Substitutions in a nanobody designed against an HTH arsR-type domain-containing protein

Target sequence: MAFAKTFKALSDPVRRDILILLKDGEKKSAGEISSHFSLTDATISHHLSILKQALLIKQTKEKNYIYYELNISVFEDVMMWFSEFFNKKE

Starting nanobody, numbered sequentially along the chain: QVQLVESGGGLVQPGGSLRLSCAASGFTFSDEVMSWVRQAPGEGFEWVSSISPRGRIRDGDSAKGRFTTSRDDAKNTLYLQMSNLQPEDTGVYYCATILLPPGRGFEYSWGQGTQVTVSS

Computed backbone of the complex, before any changes:
Amino acid sequence: MAFAKTFKALSDPVRRDILILLKDGEKKSAGEISSHFSLTDATISHHLSILKQALLIKQTKEKNYIYYELNISVFEDVMMWFSEFFNKKE
Amino acid sequence: QVQLVESGGGLVQPGGSLRLSCAASGFTFSDEVMSWVRQAPGEGFEWVSSISPRGRIRDGDSAKGRFTTSRDDAKNTLYLQMSNLQPEDTGVYYCATILLPPGRGFEYSWGQGTQVTVSS
Repeated sequence: MAFAKTFKALSDPVRRDILILLKDGEKKSAGEISSHFSLTDATISHHLSILKQALLIKQTKEKNYIYYELNISVFEDVMMWFSEFFNKKE
Repeated sequence: QVQLVESGGGLVQPGGSLRLSCAASGFTFSDEVMSWVRQAPGEGFEWVSSISPRGRIRDGDSAKGRFTTSRDDAKNTLYLQMSNLQPEDTGVYYCATILLPPGRGFEYSWGQGTQVTVSS
């Protein structure tokens, strides 16, 4: 229940690759992120919205520019939670 | 190439203690959640504990109150201090991590395991 948005966010390979890109700890604009993909800016913005709603990334506004960065604490919690499921058969 | 090598297992009497180590290489150890998982003879795998990069620990039911998980990022080493061991704790103990390789799904990486035997 608490992770329904998280599962949706992580189900898409593009969104997983966006998270990998952000693991370096540097905030990045949507344009900078989209430069790593063969996709429209609108498509990348849609992916970023899904990641933001799952709290996996943070959005920061600096005057005329919007930046995104990994929400490190949430990402750690998600990875910790996945590690617990090993002891379950399914 | 990812490598996880467990050590420190052995034979102990009930009530005894052991300290397990896991030497890691081939990935950025300090960035990853590390876990201990065990398998008793004839049983499935049981999650024992996990520790996050920032030192947050979650213990499974078998570990609560008896086992202490720690990490030394400078040595790329994961530890499990086990105390008050009982025969039910007998099994192979594995070091594990979940990696998120680019363009792929989540991938588990495992060590070879170290045997812990609790018997009189």

All structures and binding outcomes described here are computed predictions, and none comes from an experiment.

1. The mutation p.Tyr108Gln replaces a CDR3 tyrosine that rests against target Phe86. It gives a large predicted gain, and this mutant becomes the parent sequence. Gln108 still meets Phe86, while binder Ile98 loses contact with target Ser83. The contacts do not explain the gain, though a slender polar side chain may fit here more easily than a ring.

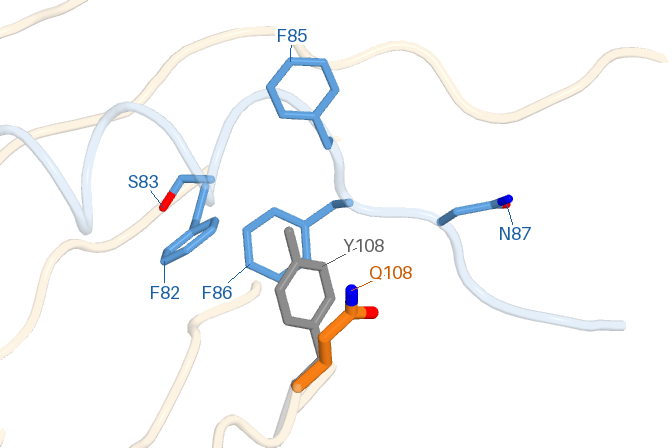
Position 108 (p.Tyr108Gln) near target Phe82, Phe86 and Asn87, with the old side chain gray, the new one orange and target residues blue. Throughout, dashed lines are the polar contacts of just the one model drawn; the text goes by what most predictions agree on, which may be fewer bonds.

2. This mutant combines p.Glu32Phe in CDR1 with p.Ala96Leu in CDR3. Glu32 forms a salt bridge with target Lys23, and Ala96 contacts target Phe86. Predicted binding is much weaker, and the parent sequence is kept. The complex cannot be modelled reliably, so the lost charge pair and crowding at Phe86 are only possible causes.

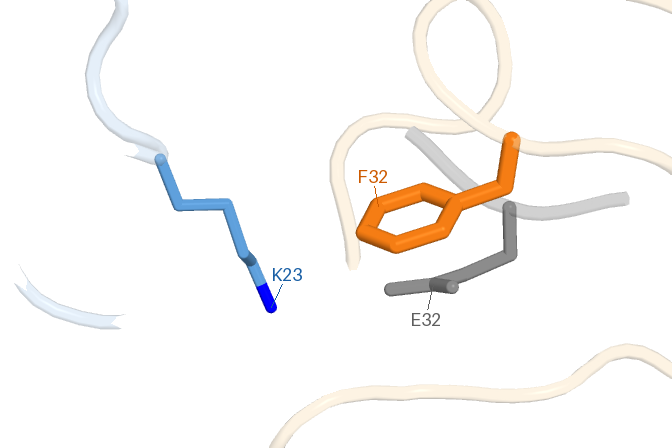
The mutation p.Glu32Phe beside target Lys23.

3. In CDR2, p.Arg56Phe replaces the salt-bridge partner of target Asp77; in CDR3, p.Phe106Leu replaces a ring lying against target Leu10, Arg16 and Met79. The pair is expected to reduce affinity greatly and is discarded. Phe56 only grazes target Met80, Leu106 meets Met79 and Phe82, and binder Arg54 loses a backbone hydrogen bond to target Glu76. Lost charge pairing and shorter hydrophobic reach may both contribute.

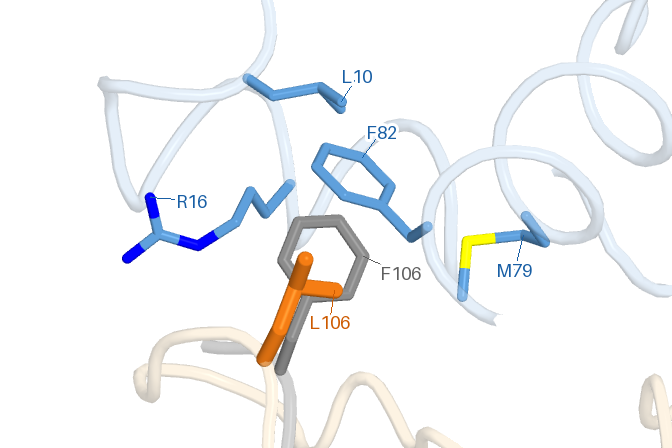
The mutation p.Phe106Leu among target Leu10, Arg16, Met79 and Phe82.

4. The mutations p.Arg58Lys (CDR2) and p.Pro102Ser (CDR3) alter an arginine that contacts target Met80 and pairs with Glu84, and a proline that touches target Ile20. Predicted binding is essentially unchanged, so the parent sequence stays. Lys58 preserves both interactions, whereas Ser102 merely brushes target Asp17 and Ile20. Either positive side chain seems able to serve Glu84.

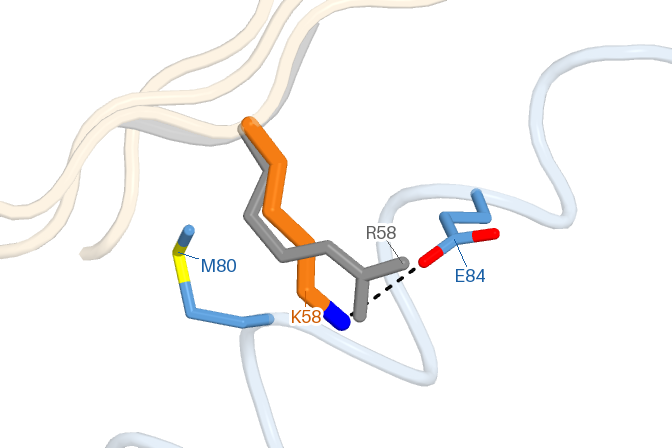
The mutation p.Arg58Lys with target Met80 and Glu84.

5. Adjacent CDR2 residues change in p.Pro53Arg and p.Arg54Thr. Both contact target Glu76, with Arg54 also forming a salt bridge to it and reaching target Ile72 and Ser73. The mutant comes out behind in the prediction and is dropped. Arg53 touches Glu76 and Thr54 hydrogen-bonds to it, but the salt bridge disappears, as does binder Ser52's hydrogen bond. Moving the charge by one position apparently fails to preserve this network.

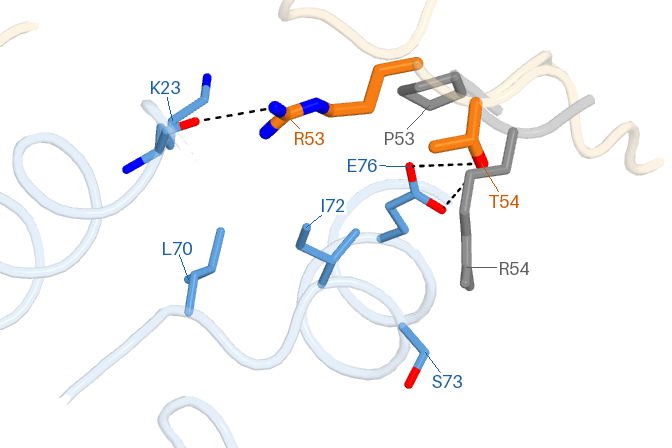
The mutations p.Pro53Arg and p.Arg54Thr near target Ile72, Ser73 and Glu76.

6. With p.Gln108Phe, a ring replaces the glutamine contacting target Phe86. A large predicted loss follows, and glutamine is retained. Phe108 also meets Phe86, so the contacts offer no explanation. Together with the tyrosine result, this suggests that an aromatic ring suits the position poorly.

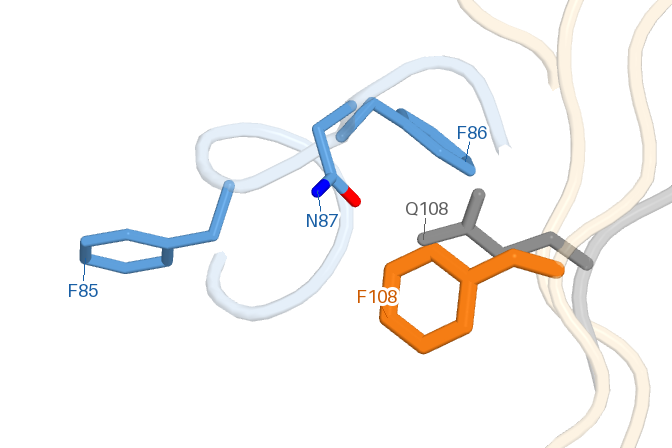
The mutation p.Gln108Phe beside target Phe85, Phe86 and Asn87.

7. Here p.Asp31Glu lengthens a CDR1 residue that skims target Lys23, and p.Gln108Ile changes the neighbor of target Phe86. The mutant falls far behind in the prediction and is not kept. Both residues retain their partners, but binder Phe106 leaves target Arg16. Losing the polar amide at 108 is a plausible cause, although the mutations are not separated.

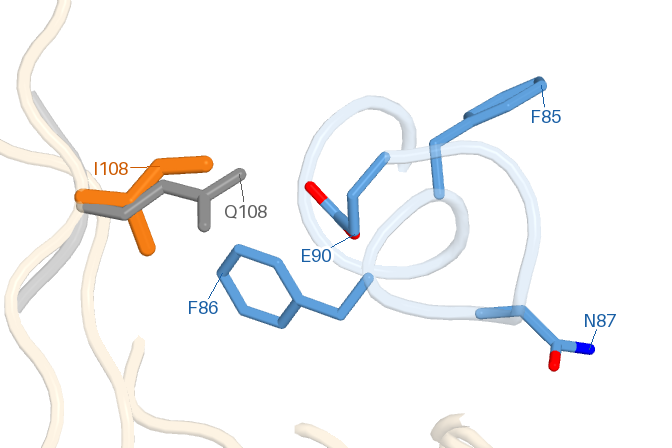
The mutation p.Gln108Ile near target Phe85, Phe86, Asn87 and Glu90.

8. The mutation p.Val33Phe enlarges a CDR1 residue seated on target Met79 and Met80, while p.Pro102Ala trims the contact with target Ile20. Together they are expected to reduce affinity sharply, and neither is adopted. Phe33 additionally reaches target Phe75 and Glu76, but binder Ser52, Pro53 and Arg54 all lose contacts, and Ala102 scarcely reaches Ile20. The ring may be pushing CDR2 away.

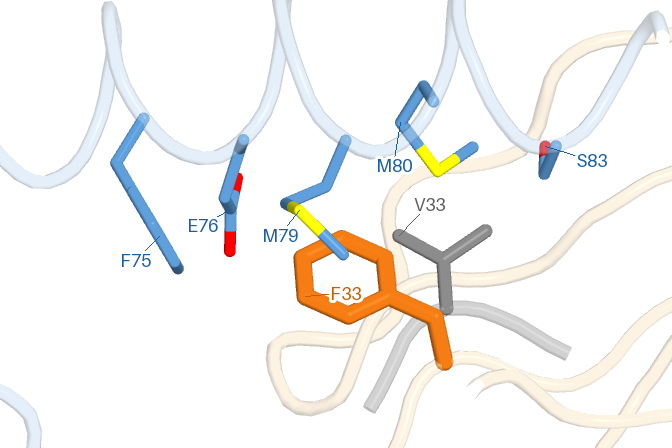
The mutation p.Val33Phe among target Phe75, Glu76, Met79 and Met80.

9. In CDR3, p.Leu100Phe replaces a leucine lying against target Arg16 and Ile20. Predicted binding is weaker, so leucine remains. Phe100 keeps both partners and adds target Leu19. The extra contact brings no benefit, perhaps because a flat ring fits this surface less well.

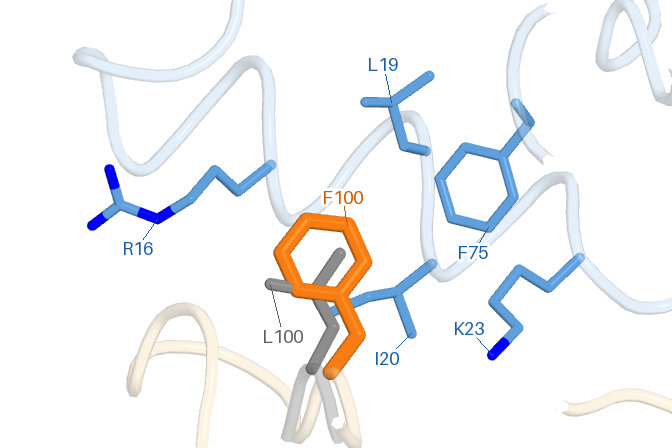
The mutation p.Leu100Phe near target Arg16, Leu19 and Ile20.

10. Ser52 in CDR2, the site of p.Ser52Arg, hydrogen-bonds to target Glu76 and touches Met80. The result is a predicted loss, and serine is kept. Arg52 forms salt bridges with target Glu76 and Asp77 and bonds to the Ser73 backbone, yet binder Arg54 loses contacts with Ser73 and Glu76. The two arginines probably compete for one acidic patch.

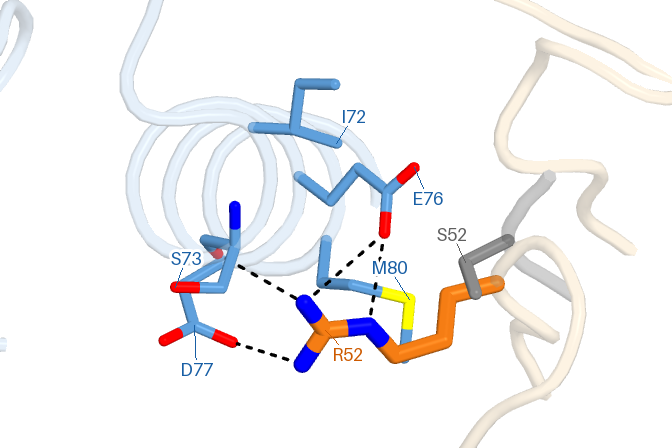
The mutation p.Ser52Arg near target Ser73, Glu76, Asp77 and Met80.

11. The CDR3 mutations p.Pro102His and p.Phe106Tyr affect the contact with target Ile20 and the ring against target Leu10, Arg16 and Met79. Predicted binding is far weaker, leaving the parent sequence in place. The model gives no dependable placement of the nanobody. A hydroxyl in the largely nonpolar site around 106 could be costly, but this is speculative.

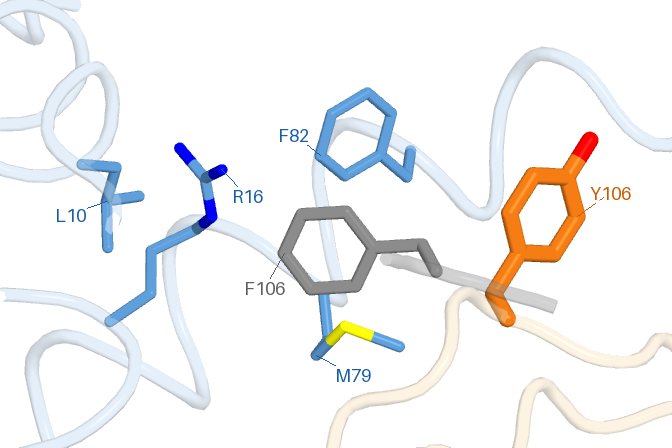
The mutation p.Phe106Tyr among target Leu10, Arg16, Met79 and Phe82.

12. The single mutation p.Ala96Ile enlarges the CDR3 alanine next to target Phe86. It is expected to reduce affinity and is set aside. Ile96 gains no new partner. Since the mutant carrying leucine here also has a predicted loss, space beside Phe86 may be limited.

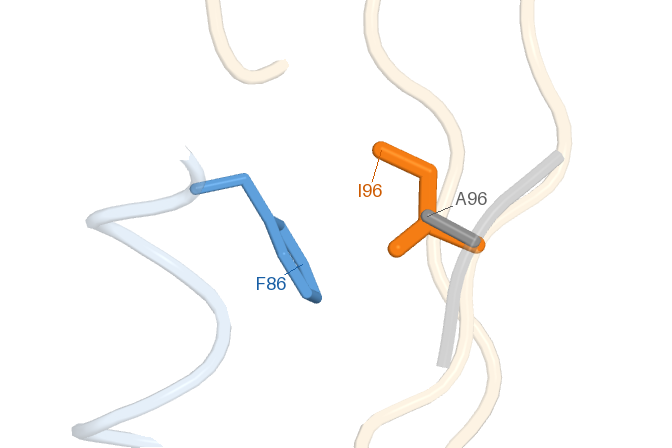
The mutation p.Ala96Ile beside target Phe86.

13. In p.Arg54Lys, the CDR2 arginine that pairs with target Glu76 and touches Ile72 and Ser73 is exchanged for another cation. This mutant comes out behind in the prediction, and arginine stays. Lys54 keeps a backbone hydrogen bond and contact with Glu76 but loses the salt bridge and both other partners. Arginine's longer reach and broad guanidinium group appear to matter beyond charge alone.

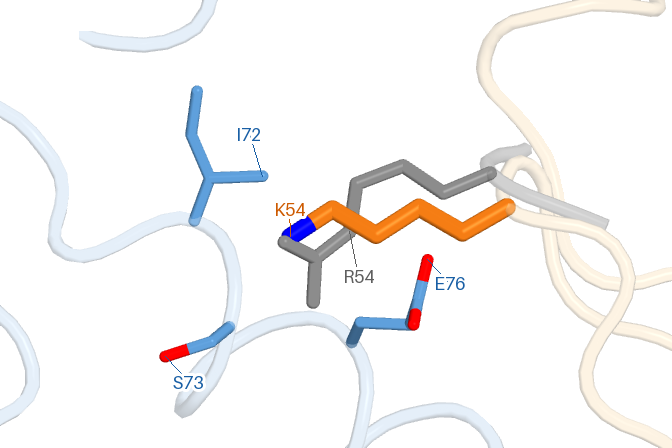
The mutation p.Arg54Lys near target Ile72, Ser73 and Glu76.

14. This mutant joins p.Arg58Lys, at the contact with target Met80 and Glu84, to p.Pro101Thr, at a CDR3 residue that grazes target Ile20. Predicted binding is stronger, and both mutations enter the parent sequence. Lys58 lies along Glu84 and keeps the salt bridge, while Thr101 remains peripheral. The contacts do not account for the gain, and neither mutation is tested alone.

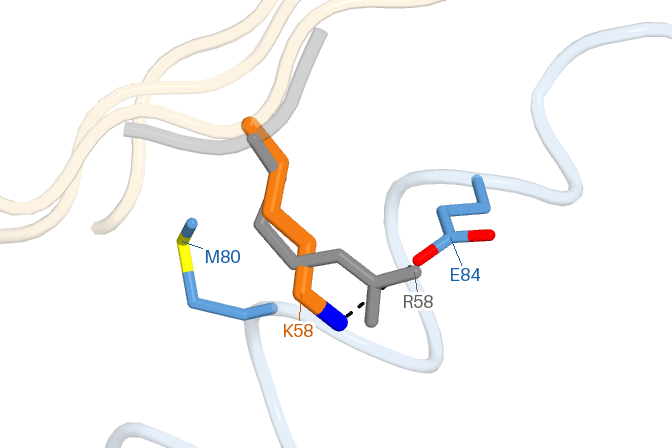
The mutation p.Arg58Lys beside target Met80 and Glu84.

15. The mutations p.Ile98Trp and p.Pro102Trp enlarge two CDR3 residues, the first touching target Met79, Phe82 and Phe86 and the second target Ile20. They are expected to enhance affinity, and both are carried forward. Trp98 contacts Phe82 and Phe86 and hydrogen-bonds to the target backbone at Phe82 and Phe85; Trp102 spreads over target Asp17, Ile20, Leu21 and Phe37. Binder Ser35 and Ser50 gain bonds to the target's Ser83 backbone, and Gln108 to its Asn87 backbone. Wider hydrophobic coverage and added hydrogen bonds probably help, though neither tryptophan can be credited separately.

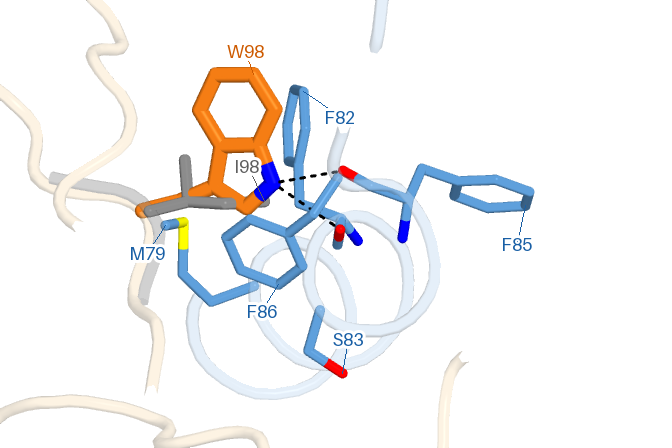
The mutation p.Ile98Trp among target Met79, Phe82, Phe85 and Phe86.

16. Next, p.Gly103Arg changes a CDR3 glycine whose backbone bonds to target Asp17, and p.Gln108Asn shortens the glutamine that touches target Phe86 and hydrogen-bonds to Asn87. A predicted loss leaves the parent sequence unchanged. Arg103 keeps the backbone bond without adding a salt bridge. Asn108 no longer bonds to Asn87, possibly because it is too short, and the Ser35 and Ser50 bonds to the target backbone vanish.

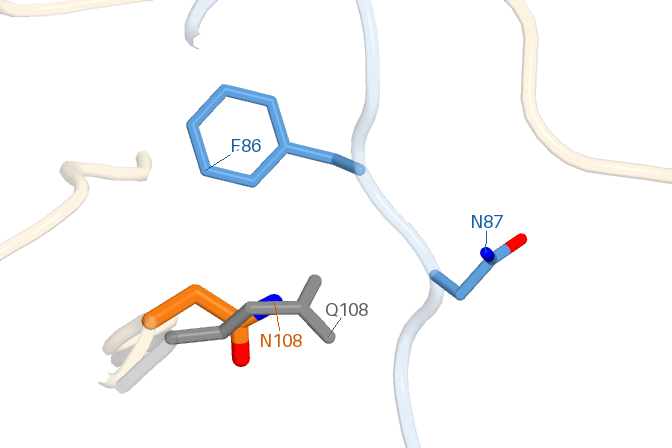
The mutation p.Gln108Asn beside target Phe86 and Asn87.

17. In CDR3, p.Thr97Ile alters a residue at the edge of target Phe86, and p.Trp98Phe replaces the indole bonded to the target's Phe82 and Phe85 backbone. Predicted binding weakens, and neither is retained. Ile97 stays marginal, while Phe98 contacts target Phe82, Ser83 and Phe86 but cannot donate a side-chain hydrogen bond. That may matter, as may the bonds lost by binder Ser35, Ser50 and Gln108.

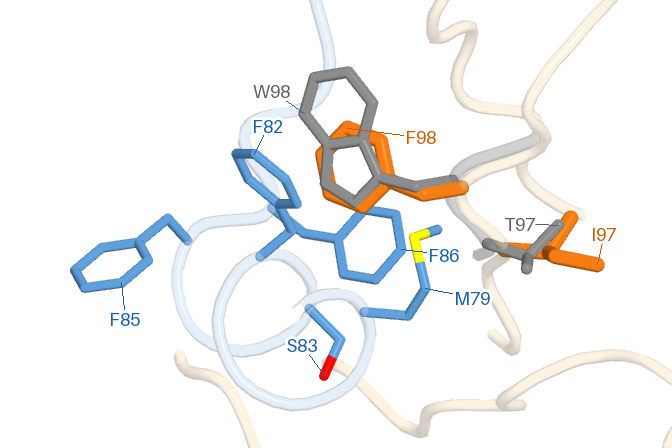
The mutations p.Thr97Ile and p.Trp98Phe near target Phe82, Phe85 and Phe86.

18. Here p.Thr97Ile accompanies p.Gly105Thr, changing CDR3 residues that only skim target Phe86 and Arg16, respectively. The mutant comes out behind in the prediction and is dropped. Neither gains a contact, while binder Phe106 leaves target Leu10 and Lys58 sits less closely against target Glu84. An altered loop shape is one possible cause.

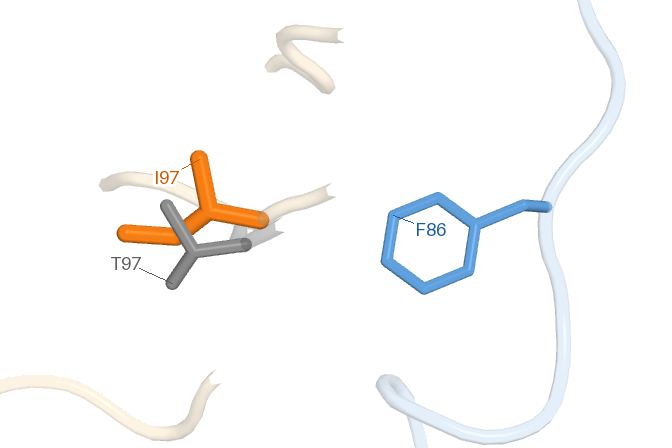
The mutation p.Thr97Ile beside target Phe86.

19. The mutation p.Trp98Tyr replaces the CDR3 tryptophan anchored at target Phe82, Phe85 and Phe86, and p.Leu100Val shortens the leucine spanning target Arg16, Ile20 and Phe75. There is a large predicted loss, so the parent sequence stands. Tyr98 touches target Met79, Phe82, Ser83 and Phe86 without the backbone bonds, Val100 reaches only Ile20, and binder Ser50 loses its bonds to Ser83. Both smaller residues may fill their sites less well.

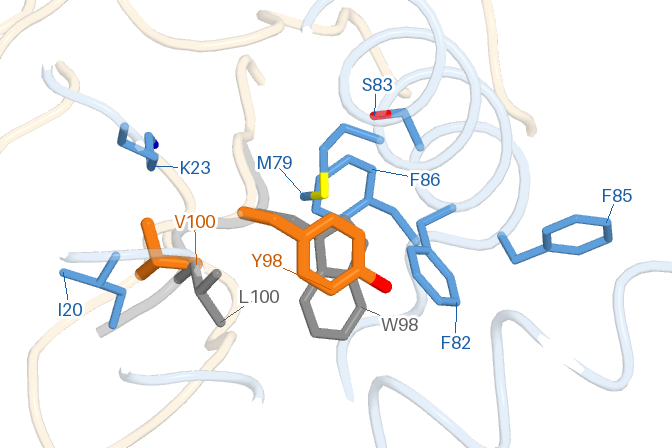
The mutations p.Trp98Tyr and p.Leu100Val near target Ile20, Phe82, Phe85 and Phe86.

The best design is mutant 15, which carries p.Arg58Lys, p.Ile98Trp, p.Pro101Thr, p.Pro102Trp and p.Tyr108Gln. Its interface is modelled with confidence, and its predicted binding is much stronger than that of the starting nanobody.

Final sequence: QVQLVESGGGLVQPGGSLRLSCAASGFTFSDEVMSWVRQAPGEGFEWVSSISPRGRIKDGDSAKGRFTTSRDDAKNTLYLQMSNLQPEDTGVYYCATWLLTWGRGFEQSWGQGTQVTVSS

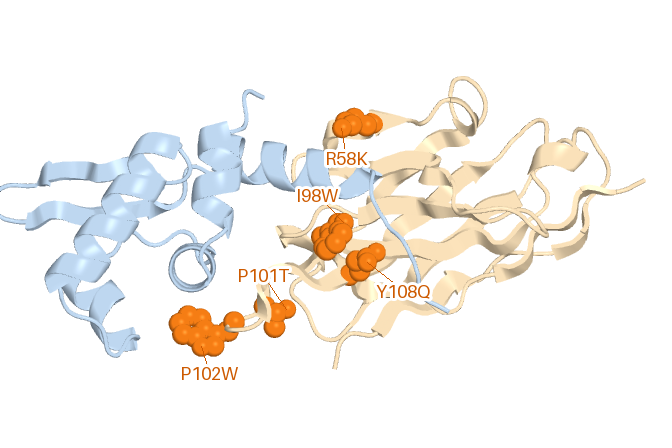
The final complex, with the target pale blue, the nanobody pale orange and side chains that differ from the start as orange spheres.

The predictions favor a binder that covers the target's hydrophobic surface with CDR3: Leu100 and Trp102 around target Ile20, Phe106 against Leu10, Met79 and Phe82, and Trp98 against Phe82 and Phe86, where it also hydrogen-bonds to the backbone. Position 108 does best with glutamine, which is polar and long enough to reach target Asn87. Charge pairs complete the interface, with binder Arg54, Arg56 and Lys58 facing target Glu76, Asp77 and Glu84, and binder Glu32 facing target Lys23.

The predictions disfavor a ring at binder position 100 or 108, added bulk at 52 or 96, and lysine in place of Arg54. With less certainty, because these mutations come in pairs, they also disfavor enlarging Val33, replacing Trp98 or Phe106, and removing salt bridges. New contacts are not enough in themselves, especially when they displace those of neighboring residues.